Editing a minibinder against an OmpR-family response regulator

A leucine on a helix near the target's amino terminus sits among the aromatic side chains of the starting binder. The target is an OmpR-family DNA-binding response regulator from Thiotrichaceae, and the binder has 65 residues. All structures and outcomes here are computed, not measured.

Target sequence: MLVLLIEDHRLLAETLIDYLNSDGIEVDYAATGLQGLGLATHNTYDALILDINLPDLDGFSVCQRLRQQYGLDLPVLMLTARDELTDRLQGFAQGADDYLVKPFANQELVARLQALVKRNRGQVVHKRISLGDLSLDTKTQQVWRAGQEVIVSPTAFKILRILMREAPAIVSREALQNEVWGKDIPDTDALRSHLYNLRKALNQPDQPELIHTIKGVGIKLTS

Starting binder: GIEELKAEIRRLLDELERVYEANGMTPRQADQVRRYRELFRTQDFDSMQLLQFIVILERLIEENQ

Predicted structure:
């Protein structure tokens, strides 16, 4: 079992790693939320141990990005202080699976971690990405807007996924073309045609436009 | 307070080292105690972090007696 630990406090991190390793659990370590997101998106982990209090992003923001921006549904065990009990409801909305309140026994950490991994292995894993009322499923390539399914081409789906991942940042046309087509980039008419069809498919009566062209700069999605 | 929790941690680190020595301290255990003392000396702590470390130390002592 390989887990990712995101914890900025070095002594706590060292004690947890020592215990997990002695129990046969391999651990990758990140001291910041952004470092942890980098590891989680480039590697495969059985679970994530996530401290809510981090120096750059809070743990709720890390969990939200994992679920919504990257479509990762790996089990997340949050570590929380007792006086943050009301934050449990917010964490469930952001996609946390379980909580462990400090101070905790290391045996309790391992037991909860193992329970989460066992439950996840017994379920079909769906990668869902959401931003406002827009959602997509990376496994089925389905798209919904305001609960209504939207039919898009496989290419339009890739474009939408990239724009949702980077939102609200502007993605250059070059970056979008490179990720969608790699070395086989068609002319600029292909991207323009797919964006037109994607906008048309997402457009709902009386709702704001989600995809914006910034002339000379790129494309962005806002919710 | 914070200073009482720190004093307890110093006592527990001393006790952990004594328990390890009594049982024939391994190089791994010696490295662990060294790392914990260094990190404890050089980092800032809030009360919850100190309490968590106390729980960990008490458990280590118990498991090695």
């Amino acid at each position: 079992m390989l887990v990712l630990l995101i914890e900025d406090h070095r002594l706590l991190a060292e004690t947890l790693i020592d215990y997990l390793n002695s129990d046969g659990i391999e651990v990758d370590y990140a001291a910041t939320g952004l470092q942890g997101l980098g590891l989680a998106t480039h590697n495969t982990y059985d679970a994530l141990i996530l401290d809510i209090n981090l120096p750059d992003l809070d743990g709720f923001s890390v969990c939200q990005r994992l679920r919504q921006q990257y479509g990762l549904d790996l089990p997340v065990l949050m570590l929380t202080a007792r006086d943050e009990l009301t934050d449990r409801l917010q964490g469930f909305a952001q996609g946390a699976d379980d909580y462990l309140v400090k101070p905790f026994a290391n045996q309790e950490l391992v037991a909860r971690l193992q329970a989460l991994v066992k439950r996840n292995r017994g379920q079909v894993v769906h990668k869902r990405i959401s931003l406002g009322d827009l959602s997509l499923d990376t496994k089925t390539q389905q798209v919904w807007r305001a609960g209504q399914e939207v039919i898009v081409s496989p290419t339009a789906f890739k474009i939408l996924r990239i724009l949702m991942r980077e939102a609200p940042a502007i993605v250059s046309r070059e970056a979008l073309q490179n990720e969608v087509w790699g070395k086989d980039i068609p002319d600029t008419d292909a991207l323009r045609s797919h964006l037109y069809n994607l906008r048309k498919a997402l457009n709902q009566p009386d709702q704001p436009e989600l995809i914006h062209t910034i002339k000379g700069v790129g494309i962005k999605l806002t919710s | 307070g914070i200073e009482e929790l720190k004093a307890e941690i110093r006592r527990l680190l001393d006790e952990l080292e004594r328990v390890y020595e009594a049982n024939g301290m391994t190089p791994r255990q010696a490295d662990q105690v060294r790392r914990y003392r260094e990190l404890f000396r050089t980092q800032d702590f809030d009360s919850m972090q100190l309490l968590q470390f106390i729980v960990i130390l008490e458990r280590l002592i118990e498991e090695n007696q």

That leucine is Leu11. The binder's second helix runs past it, a connecting loop meets target His9, and the third helix reaches the target's Lys102 to Gln107. Each mutant is made from the best binder so far, the incumbent, and compared with it. Edited residues always belong to the binder.

The first mutant is Y36W+L51V+Q52T. Tyr36, in the second helix, rests on target Leu11 and Thr15 and hydrogen-bonds to Asp18. In the third helix, Leu51 touches target Pro103, while Gln52 fits against Leu12, Pro103 and Phe104 and hydrogen-bonds to the Phe104 backbone. Think of these edits as a predicted downgrade to binding. No reliable pose emerges. Threonine may be too short for the backbone bond, though no edit is isolated.

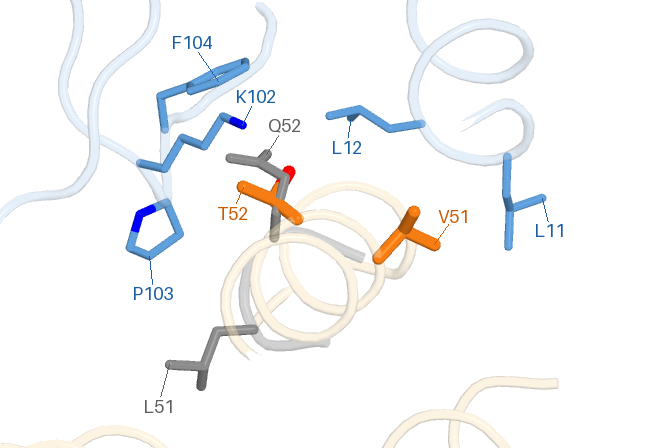
Q52T+L51V near target Leu12, Pro103 and Phe104, with old side chains gray, new ones orange and target residues blue. These views use one predicted model apiece and draw its polar contacts as dashes; only those that persist from model to model count as bonds in the text.

Y36Q+Q43E+L51R changes Tyr36 and Leu51 again, along with loop residue Gln43, which touches target Arg10 and hydrogen-bonds to the Leu11 backbone. With these edits, predicted affinity will probably decrease. The binder's placement is uncertain, perhaps because glutamine cannot cover the surface that the tyrosine ring does.

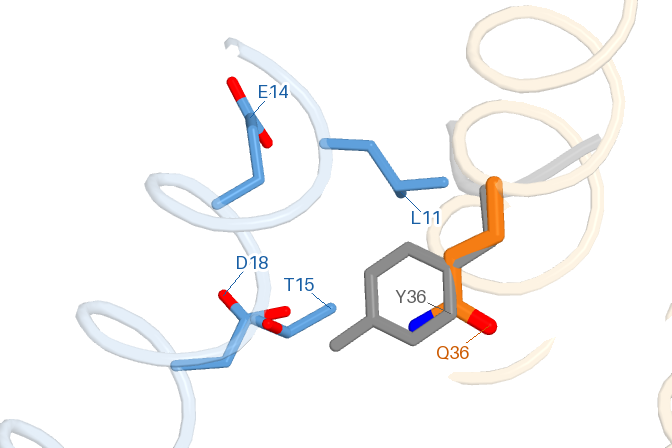
Y36Q, overlaid on the incumbent's pose, beside target Leu11, Thr15 and Asp18.

Y36F+F45M+F53Y alters the rings around target Leu11. Phe45, in the loop, also touches target His9, and Phe53, in the third helix, touches target Thr15. Against the incumbent, this mutant likely loses on computed binding. It has no dependable pose. Removing the hydroxyl at 36 or adding one at 53 could each be costly.

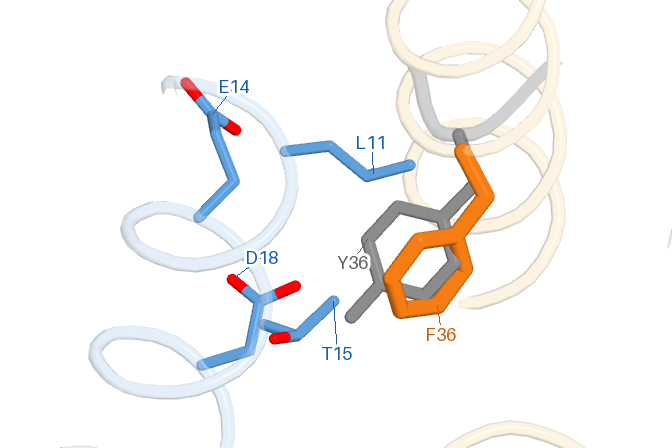
Y36F, overlaid on the incumbent's pose, beside target Leu11, Thr15 and Asp18.

In F40I+V55I+R59M, the original Phe40 grazes target Leu11 from the second helix. Along the third, Val55 rests on target Pro103 and Arg59 hydrogen-bonds to target Gln107. In the presence of these edits, modelled binding appears diminished. Without a trustworthy pose, the cause remains open.

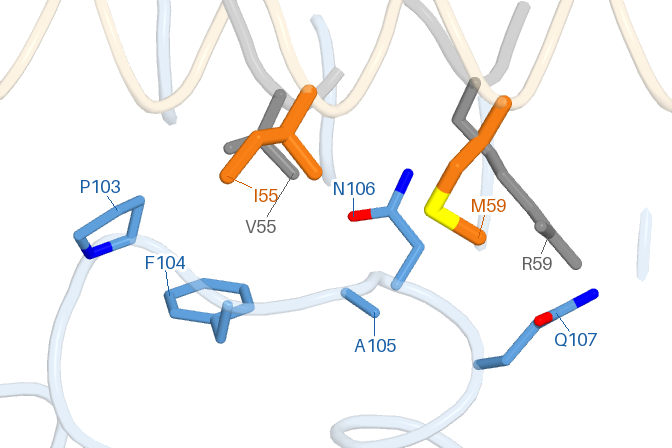
V55I+R59M beside target Pro103 through Gln107.

R35Y+Q52E replaces Arg35, which forms salt bridges from the second helix to target Glu14 and Asp18, and Gln52, the partner of target Phe104. Here is what the pair is predicted to do: lower affinity. No clear pose results. Tyrosine lacks arginine's charge, and glutamate lacks glutamine's hydrogen-bond donor, so either edit could be responsible.

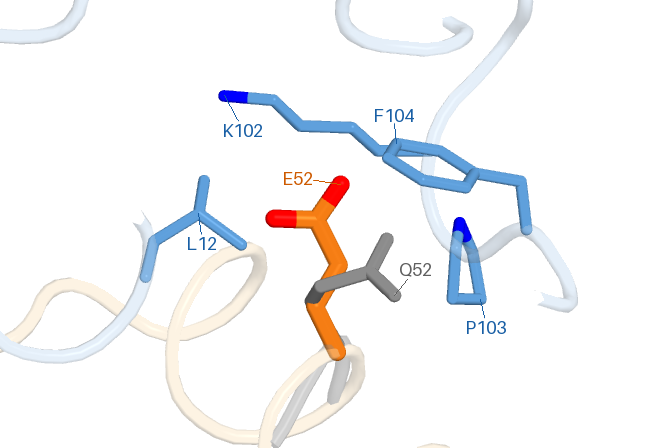
Q52E, overlaid on the incumbent's pose, near target Leu12, Pro103 and Phe104.

M48R+Q52L+V55T edits the third helix, where Met48 lies against target Lys102, and Gln52 and Val55 against target Pro103. Think of this set as a downgrade to expected binding. The complex is again poorly defined. Arginine may repel the target's lysine, and a leucine side chain cannot hydrogen-bond.

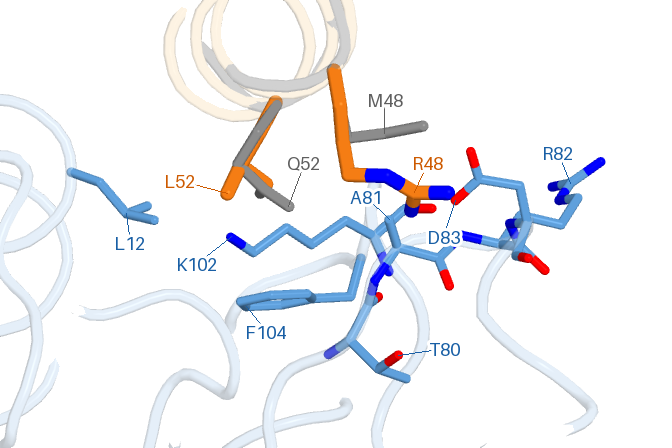
Q52L+M48R, overlaid on the incumbent's pose, near target Leu12, Lys102 and Phe104.

R35E+Q52R revisits the arginine facing target Glu14 and Asp18 and the glutamine facing target Phe104. In the event of these edits, computed affinity will probably fall. No pose is convincing. Glutamate at 35 plausibly repels the target's acids, while arginine may crowd the space at 52.

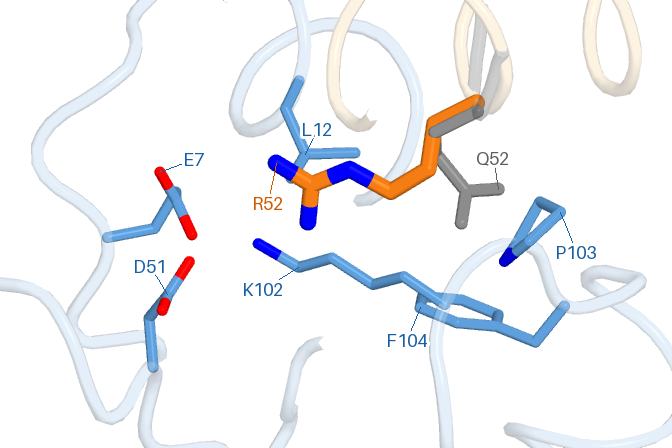
Q52R, overlaid on the incumbent's pose, near target Leu12, Lys102 and Phe104.

Y36H+L39K replaces Tyr36 and its helical neighbour Leu39, which nestles among target Arg10, Leu11 and Glu14. Against the incumbent, this mutant likely ties on predicted binding, so the starting design stays. The binder sits differently, however: His36 has no lasting contact, and Lys39 only brushes target Pro103. The tie therefore says little about whether the original interface tolerates these edits.

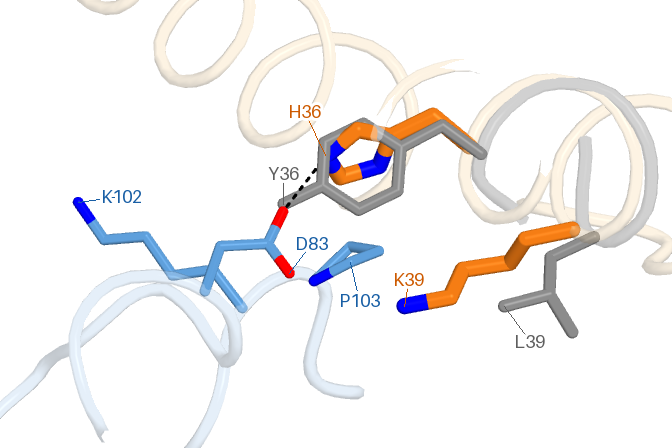
Y36H+L39K near target Asp83, Lys102 and Pro103, with the old binder overlaid on the new pose.

Q43E+F45S+R59E changes Gln43 beside target Arg10, Phe45 on target His9 and Leu11, and Arg59 at target Gln107. In the presence of these edits, predicted binding appears greatly enhanced, and the mutant becomes the incumbent. Glu43 hydrogen-bonds to the backbone of target Arg10, and Ser45 to target His9. Glu59 lies against target Ala105 and Asn106 and bonds to the backbone of Asn106 and Gln107. Meanwhile, binder Tyr36 loses touch with target Leu11, and binder Asp44 loses its backbone bond to target His9.

Both glutamates sit where target helices begin. Free backbone NH groups at such sites welcome a negative charge, which may explain the gain. The credit is shared, though, and Q43E also occurs in an earlier losing mutant.

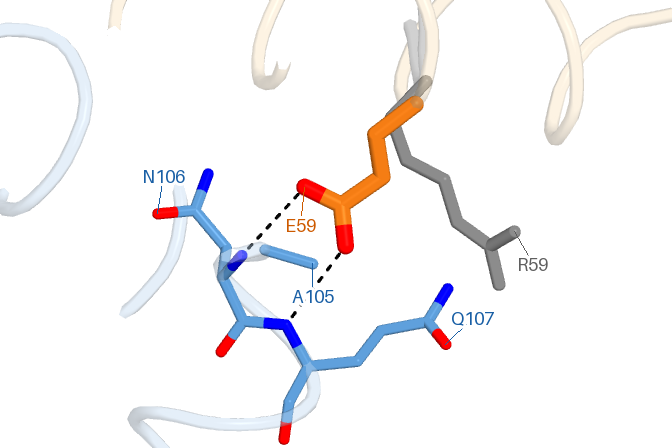
R59E beside target Ala105, Asn106 and Gln107.

Q52E+F53D+V55L edits the new incumbent where Gln52 bonds to target Phe104, Phe53 covers target Leu11 and Thr15, and Val55 meets target Pro103. Here is what these edits do: they sharply lower predicted affinity. No reliable pose remains. A likely cost is stripping water from carboxylates to set them against a largely nonpolar surface.

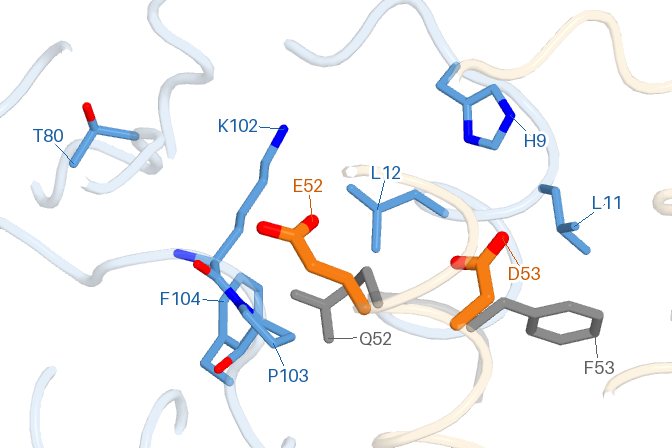
Q52E+F53D, overlaid on the incumbent's pose, near target Leu11, Leu12 and Phe104.

Y36E+M48I+F53L replaces Tyr36 at target Thr15 and Asp18, Met48 at target Lys102 and Pro103, and Phe53 at target Leu11 and Thr15. Think of it as a large downgrade to modelled binding. The binder cannot be placed with confidence. Glu36 may repel target Asp18, and leucine may underfill the ring's space at 53.

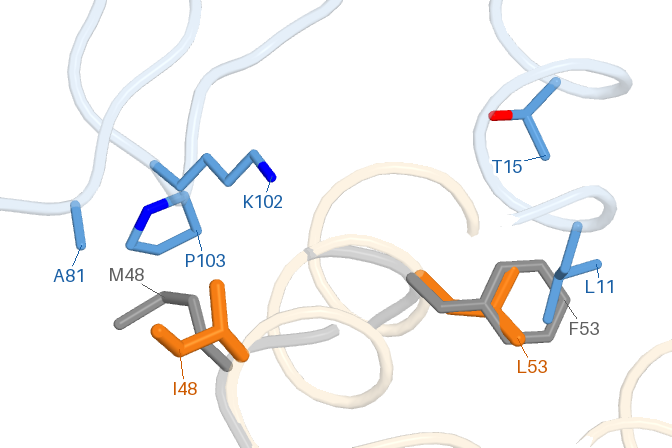
M48I+F53L, overlaid on the incumbent's pose, near target Leu11, Thr15 and Lys102.

Q32M+L51D concerns marginal contacts: Gln32, in the second helix, skims target Asp18, and Leu51 now only skims target Pro103. With this pair, predicted affinity will probably increase, and both edits are carried forward. Met32 settles against target Asp18, while binder Asp51 remains marginal. New hydrogen bonds join binder Arg28 to the target's Asp18 backbone, binder Glu43 to target His9, and binder Glu59 to target Gln107. Methionine's packing may seat the binder more snugly, but neither edit is tested alone.

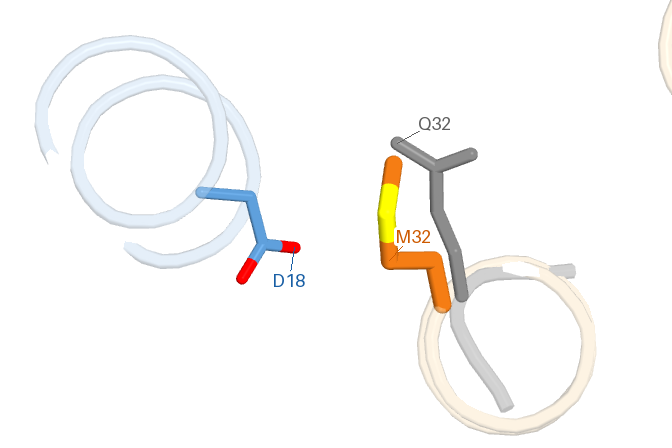
Q32M beside target Asp18.

R28H+R35K+L39A alters the second helix: Arg28 at the target's Asp18 backbone, Arg35 at its acidic pair, and Leu39 over its Leu11. Against the incumbent, this mutant likely loses heavily on computed binding. Its pose is unresolved. All these side chains become shorter, so lost reach and packing are plausible causes, even though lysine keeps the charge at 35.

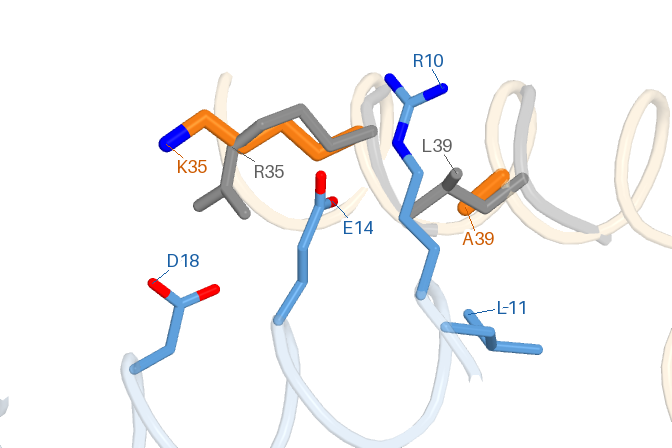
L39A+R35K near target Arg10, Leu11, Glu14 and Asp18.

S47E+M48S changes third-helix residues Ser47, which has no persistent target contact, and Met48, which leans on target Lys102. In the presence of these edits, predicted binding appears essentially unaffected, and the incumbent stays. Glu47 finds no steady partner, and Ser48 just grazes target Ala81 and Lys102, suggesting that the methionine's packing is dispensable.

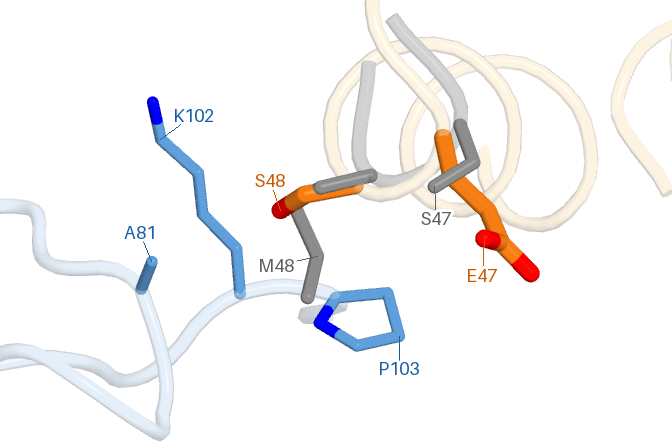
M48S+S47E near target Ala81, Lys102 and Pro103.

D44E+M48S+I56A repeats the Met48 edit, adding changes at loop residue Asp44, now without a steady partner, and Ile56, which meets target Thr15 from the third helix. Here is what they do: they leave expected affinity about unchanged, and are not kept. Glu44 brushes target His9, Ser48 target Ala81 and Lys102, and Ala56 target Thr15 and Asn106. Binder Glu59 loses its bonds to the side chains of target Asn106 and Gln107, and binder Glu63 its bond to Gln107, so these may matter little.

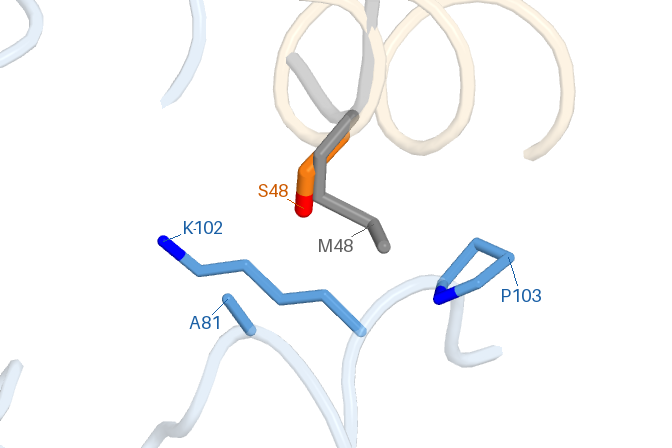
M48S near target Ala81, Lys102 and Pro103.

The best design overall carries Q32M+Q43E+F45S+L51D+R59E. It has a confidently modelled interface and is predicted to bind far better than the start.

Final binder: GIEELKAEIRRLLDELERVYEANGMTPRQADMVRRYRELFRTEDSDSMQLDQFIVILEELIEENQ

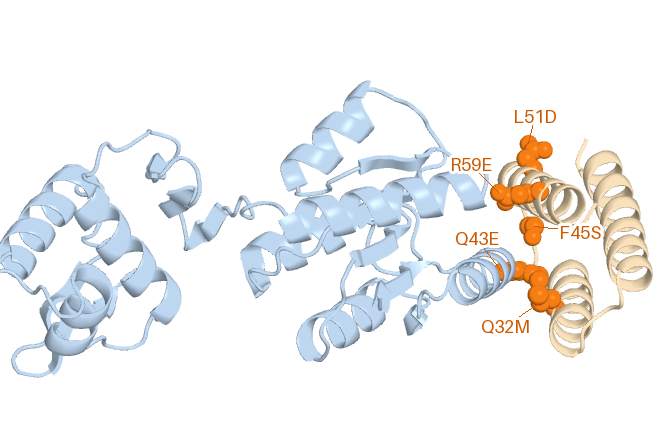
The final complex, with the target pale blue, the binder pale orange and side chains that differ from the start as orange spheres.

The predictions favor a binder with a nonpolar centre and polar anchors around it. Leu39 and Phe53 cover target Leu11, and Val55 meets target Pro103. Arg35 supplies a long positive side chain for target Glu14 and Asp18, with binder Arg28, Met32 and Tyr36 also gathered around that aspartate. Gln52 offers a neutral amide to the target's Phe104 backbone, and every mutant replacing it fares worse, though always alongside other edits. The largest predicted gain combines glutamates at binder positions 43 and 59, facing the starts of target helices, with a small hydroxyl side chain at 45.

Binder positions 44, 47, 48 and 56 appear more forgiving. The predictions disfavor combinations that put acids at 35 or 36, shorten the side chains at 28, 35 and 39, or give up the glutamine at 52 or the phenylalanine at 53.